Scientist: The target is a PepSY domain-containing protein from Paracoccaceae. The site spans a helix, the loop before it and neighbouring strands rich in acidic residues.

The target sequence is MIAPSALMAQDVPPADSKPLSEILAGIEADLGTDLDHFDEVDWDDDGYYDIEYRTADNREVRVRIDPVTGEAIQR

The starting minibinder is MVEENIRYAARYARKHLERVSAGKADSPLPSVYLFKLFYKEIKRSGASPAQLARFERLEREFLRRFYRRLRRARH

The predicted pose of the binder on its target:
Amino acid sequence: MIAPSALMAQDVPPADSKPLSEILAGIEADLGTDLDHFDEVDWDDDGYYDIEYRTADNREVRVRIDPVTGEAIQR
Amino acid sequence: MVEENIRYAARYARKHLERVSAGKADSPLPSVYLFKLFYKEIKRSGASPAQLARFERLEREFLRRFYRRLRRARH
């Protein structure tokens, strides 16, 4: 297998991932009142959560989150 | 934690319904996508058949309430 992120292997987050509720609660805590709501939370087959959220000033922000660490991924 | 994930999804859906009533949301998709993702999460985390059934009922109840509130918000 060329990469652990092969299509079938990335259908779900790895077993050692943080609970999704913990990941989302962490983002809520970090943003505080700057976060209005999450618009979309999705699992990307490239191996990360793809999260879109709406800020209190009505901006849409998209972040990619490592499911194991709960931290934003840089390309 | 299965129960914490279920609780988070239920809270998210409740807040989504509040936005619908306020005229700030007109699509069920944010919660539909979130329910799909959390269902996979709790199943992977060992949710019992009763917990899975309860989660499925949460989604059905959300959809029923969503369309009812959407119709009222349009009037």
């Amino acid at each position: 297998m060329i990469a652990p992120s092969a299509l079938m292997a990335q259908d779900v987050p790895p077993a050692d991932s943080k609970p999704l509720s913990e990941i989302l609660a962490g983002i809520e805590a970090d943003l505080g009142t700057d976060l209005d709501h999450f618009d979309e939370v999705d699992w990307d087959d490239d191996g990360y959560y793809d999260i879109e959220y709406r800020t209190a000033d009505n901006r849409e922000v998209r972040v990619r989150i490592d499911p194991v660490t709960g931290e934003a991924i840089q390309r | 934690m299965v129960e914490e994930n279920i609780r988070y999804a239920a809270r998210y859906a409740r807040k989504h319904l509040e936005r619908v009533s306020a005229g700030k949301a007109d699509s069920p998709l944010p919660s539909v996508y979130l329910f799909k993702l959390f269902y996979k999460e709790i199943k992977r985390s060992g949710a019992s058949p009763a917990q899975l059934a309860r989660f499925e009922r949460l989604e059905r109840e959300f959809l029923r309430r969503f369309y009812r509130r959407l119709r009222r918000a349009r009037h």

Colleague: All the structures and outcomes here are computed, so they reflect a model's view of binding rather than any measurement.

Scientist: What happens with the binder replacements Y33V and L34Y?

Colleague: That variant scores far below the start. In the binder's second helix, Y33 and L34 originally rest against target E40 and V41. The variant cannot be placed reliably, so contacts offer no explanation.

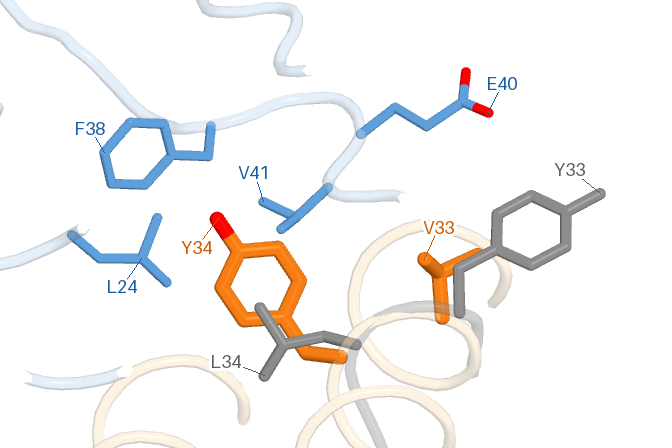
Y33V and L34Y are overlaid on the earlier pose near target E40 and V41, with old side chains gray, new ones orange and target residues blue. The close-ups each come from a single predicted structure, whose polar contacts are dashed; only those that persist from model to model count as bonds in the text.

Scientist: And M1Y, at the binder's tip?

Colleague: It is far less likely to bind, by the model. Tyrosine settles against target P19, which methionine only grazes, but binder E41 loses target L20 and binder P30 loses target D39. The ring may shift the binder's seating.

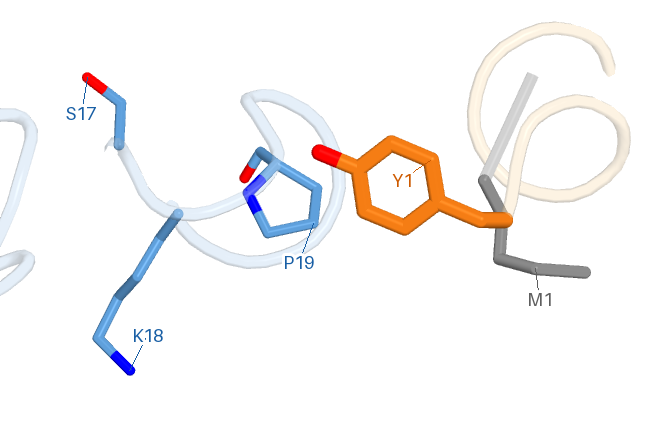
M1Y is shown beside target S17, K18 and P19.

Scientist: What about P30A with F38S?

Colleague: The prediction is about level, so the start remains the incumbent. Alanine keeps proline's contact with target D39. Serine gives up most of the ring's packing against target L20, S21 and L24, though new contacts with the target loop may compensate.

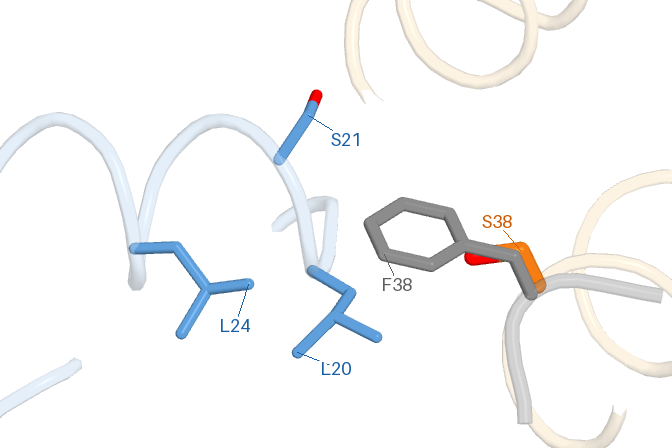
F38S faces target L20, S21 and L24.

Scientist: R19P with L37R?

Colleague: That pair comes out behind. Proline loses target H37 and may strain the first helix. Arginine at 37 forms a salt bridge with target D42 but abandons leucine's contacts with target L20, W43 and Y49. Either replacement could be responsible.

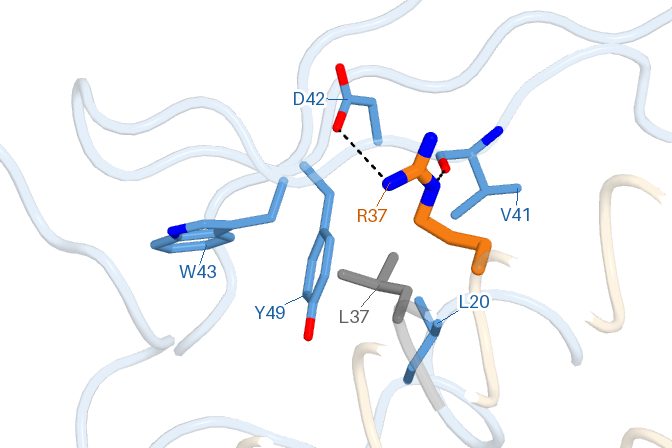
L37R appears with target L20, V41, D42, W43 and Y49.

Scientist: Y33R with R65E?

Colleague: This scores above the start and becomes the incumbent. Arginine keeps tyrosine's contact with target E40 and adds a salt bridge, plausibly suiting the acidic strand. Position 65, in the binder's third helix, has no lasting target contact either way, but its contribution cannot be excluded.

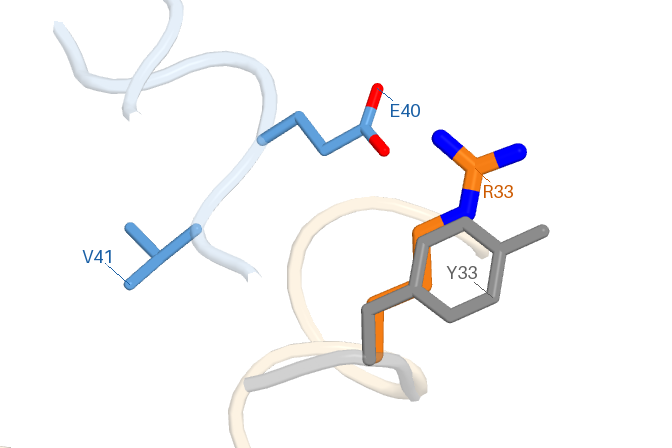
Y33R lies beside target E40 and V41.

Scientist: How do Y12D and F38M fare?

Colleague: They roughly tie with the incumbent, which stays. Binder Y12's packing and backbone hydrogen bond with target F38 disappear, as does binder F38's hold on the target helix. The binder sits differently, so this says little about those contacts in the original pose.

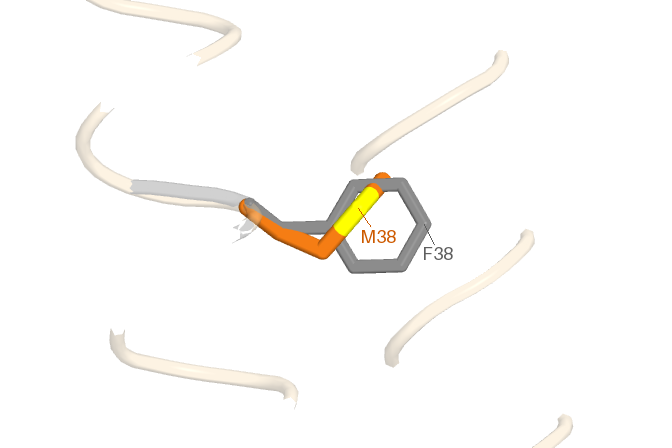
F38M is shown with the old binder overlaid on the new pose and no target residue near enough to draw.

Scientist: And S45R alone?

Colleague: It is more likely to bind, by the model, and is carried forward. Serine has no stable partner, whereas arginine reaches from the second helix to hydrogen-bond with the backbone of target S17 and K18 and lie against P19. Its length and hydrogen-bond donors probably suit this loop.

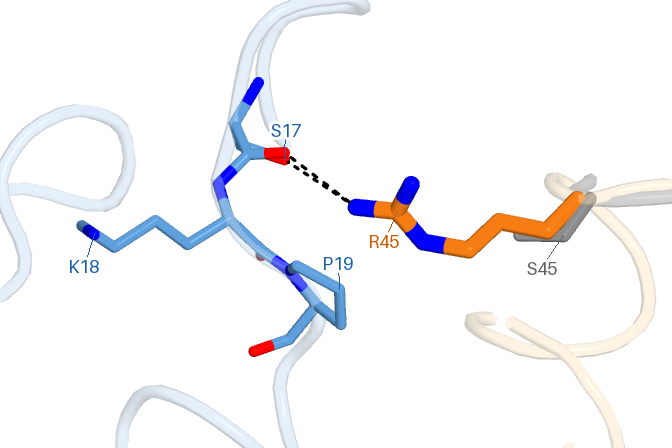
S45R is drawn with target S17, K18 and P19.

Scientist: V20L with R33N?

Colleague: The prediction hardly moves, and neither is kept. Binder position 20 stays out of steady contact. Asparagine loses the salt bridge to target E40, suggesting that this bridge is dispensable here.

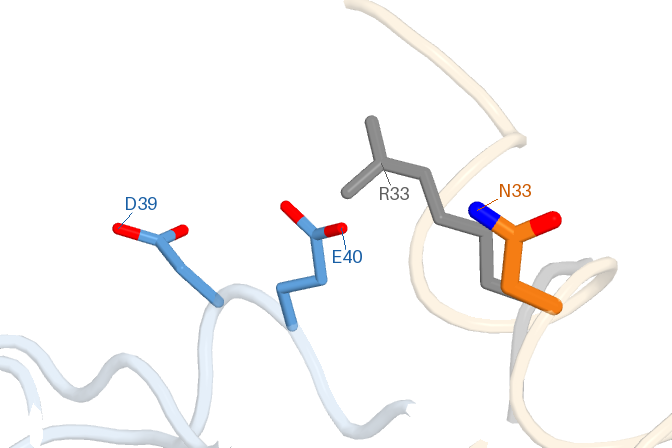
R33N sits near target D39 and E40.

Scientist: Y12F with R33F?

Colleague: This variant scores below the incumbent. Phenylalanine at 12 still touches target F38 but lacks the hydroxyl to bond with its backbone. At 33, the ring trades the bridge to target E40 for a glancing contact with V41. Their effects cannot be separated.

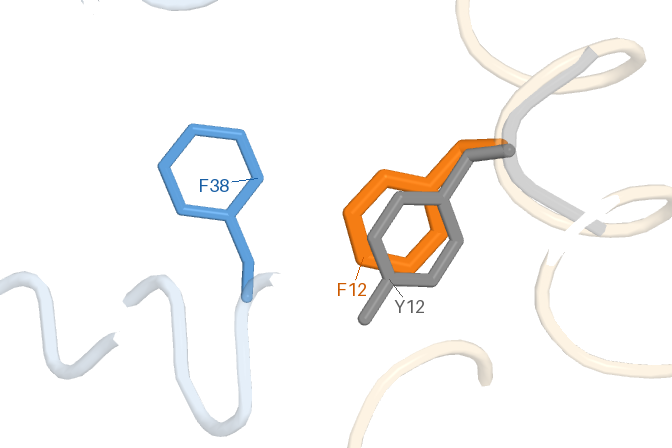
Y12F is shown beside target F38.

Scientist: Y12N with L37I?

Colleague: The pair comes out ahead, and both join the incumbent. Asparagine lets go of target F38, while isoleucine keeps target L20, V41 and D42 but drops Y49. Binder K15 gains a salt bridge to target E28, and binder R33 swaps its bridge for a hydrogen bond to target D39's backbone. The benefit may lie in that rearrangement, since neither new side chain adds a contact.

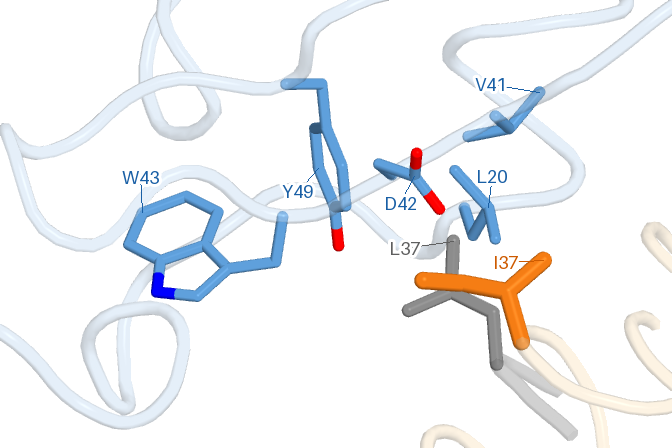
L37I appears among target L20, V41, D42, W43 and Y49.

Scientist: What about F38Y with R44I?

Colleague: It falls far behind in the prediction. Tyrosine retains contact with target L20, S21 and L24, while isoleucine keeps target V12 but loses P13. Burying a hydroxyl or removing a positive charge near an acidic target could be costly, but the contacts hardly explain so large a drop.

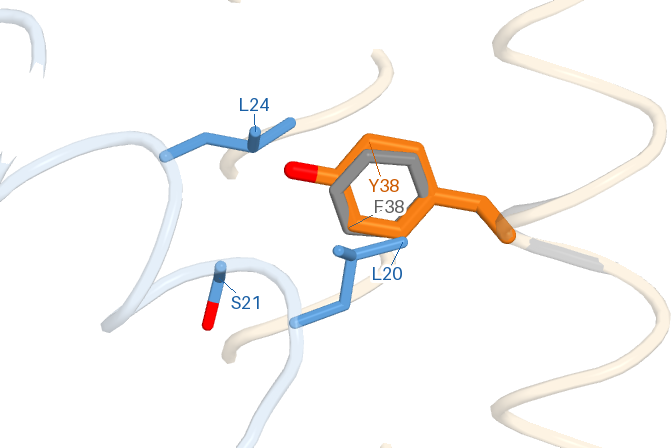
F38Y faces target L20, S21 and L24.

Scientist: R33D with R44D?

Colleague: By the model, this is less likely to bind. Aspartate at 33 bonds to target V41's backbone but brings negative charge close to target E40 and D42. At 44, it loses target P13 and only brushes V12. Repulsion and shorter reach may both contribute.

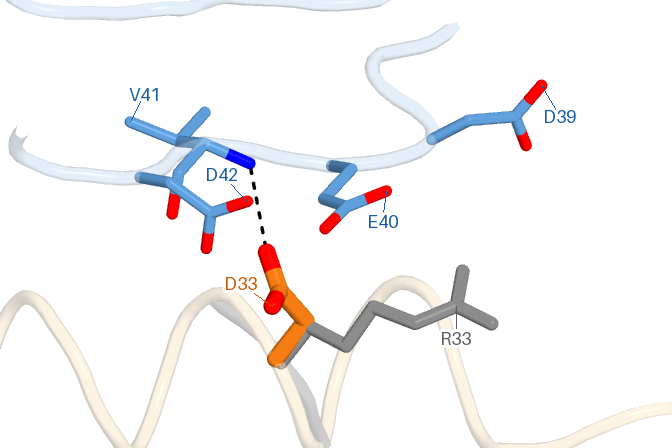
R33D is drawn with target D39, E40, V41 and D42.

Scientist: And I37G alone?

Colleague: It scores far below the incumbent. Isoleucine's packing against target L20, V41 and D42 dwindles to faint contact with V41. Glycine probably leaves a hollow and may loosen the helix, and new contacts with target F38 do not make up for it.

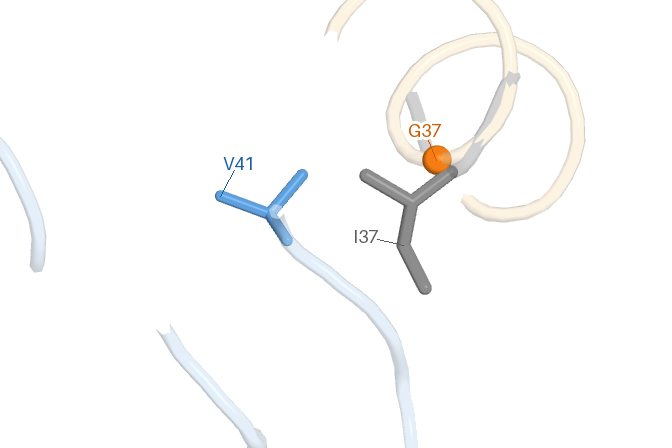
I37G is shown near target V41, with the old binder overlaid on the new pose.

Scientist: L34F with R45Y?

Colleague: The prediction puts it behind. Phenylalanine extends leucine's contact with target V41 to L24 and F38. Tyrosine rests on target P19 but forfeits arginine's backbone bonds to S17 and K18. Those bonds may be worth more than extra packing, or the ring at 34 may crowd the interface.

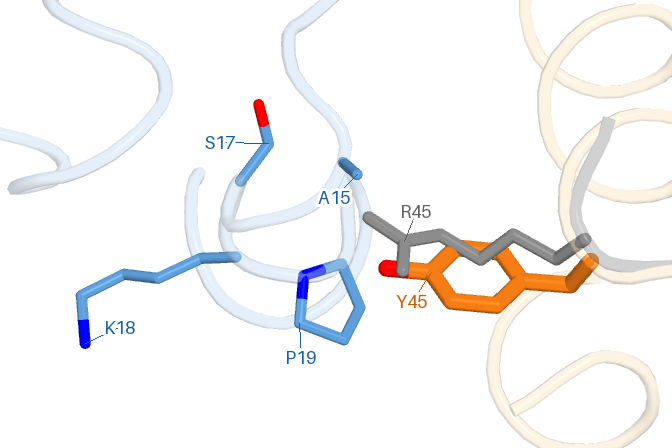
R45Y lies by target A15, S17, K18 and P19.

Scientist: N5F with R11K?

Colleague: That is far less likely to bind, by the model. In the incumbent's first helix, N5 hydrogen-bonds to the side chain and backbone of target S21, and R11 pairs with target E28. Phenylalanine's ring cannot supply those hydrogen bonds, but the variant has no dependable placement, so the cause is uncertain.

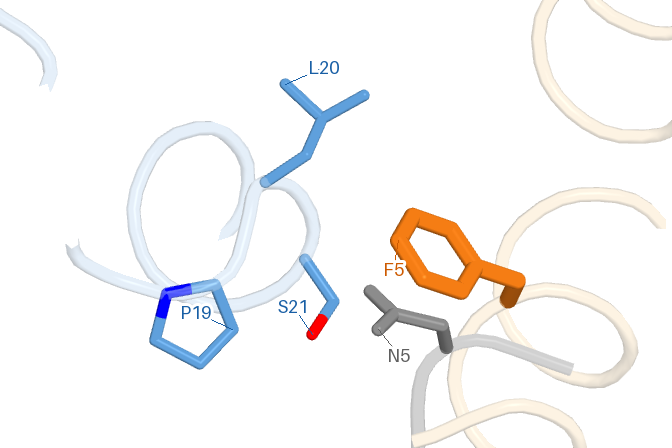
N5F appears near target P19, L20 and S21.

Scientist: N5D with Y8M?

Colleague: It comes out far behind. Aspartate preserves the bonds to target S21, and methionine preserves the packing along the target helix. However, target E28 loses both its hydrogen bond from binder Y8 and its bridge to binder K15. Those losses, or the added negative charge, may explain the drop.

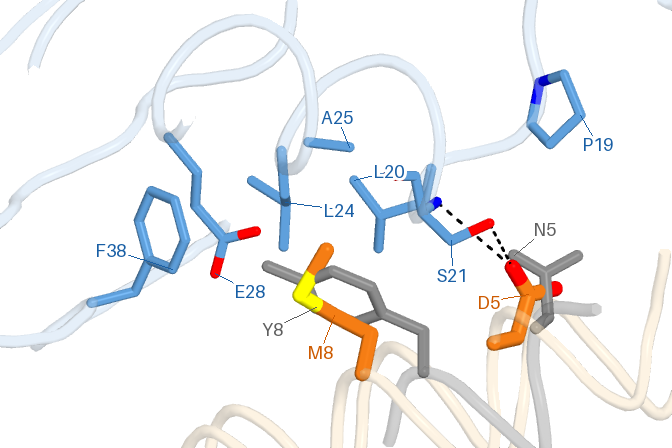
N5D and Y8M are shown with target S21, L24, A25 and E28.

Scientist: Which design is best overall?

Colleague: The incumbent carrying Y12N, Y33R, L37I, S45R and R65E, which scores far above the start and has a confidently predicted interface.

Its sequence is MVEENIRYAARNARKHLERVSAGKADSPLPSVRLFKIFYKEIKRRGASPAQLARFERLEREFLREFYRRLRRARH

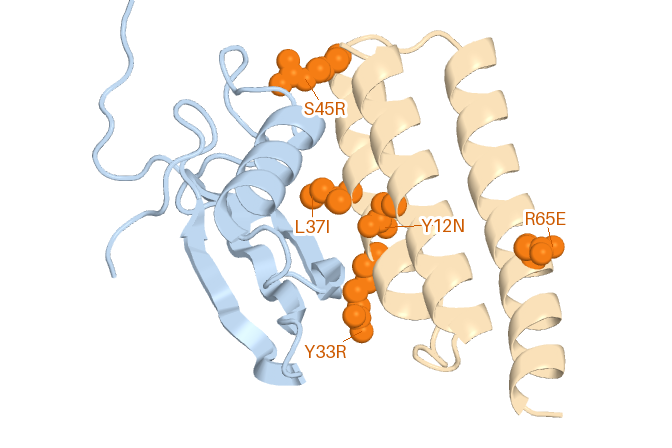
The final complex shows the target in pale blue, the binder in pale orange and side chains differing from the start as orange spheres.

Scientist: So what does this target want from a binder?

Colleague: The predictions most clearly favor a branched hydrophobic side chain at binder position 37, against target L20 and V41, and arginine at 45, reaching the target loop's backbone. Paired replacements suggest, less firmly, keeping binder N5 at target S21, binder Y8 and nearby positive charges at target E28, and binder L34 on target V41. They also lean toward arginines at binder 33 and 44, facing the acidic strand and the loop. Binder positions 12 and 38 tolerate some change.

The predictions disfavor glycine at 37 and tyrosine at 1. With less certainty, they argue against aspartate at 5, 33 or 44, arginine at 37 and aromatic rings at 34.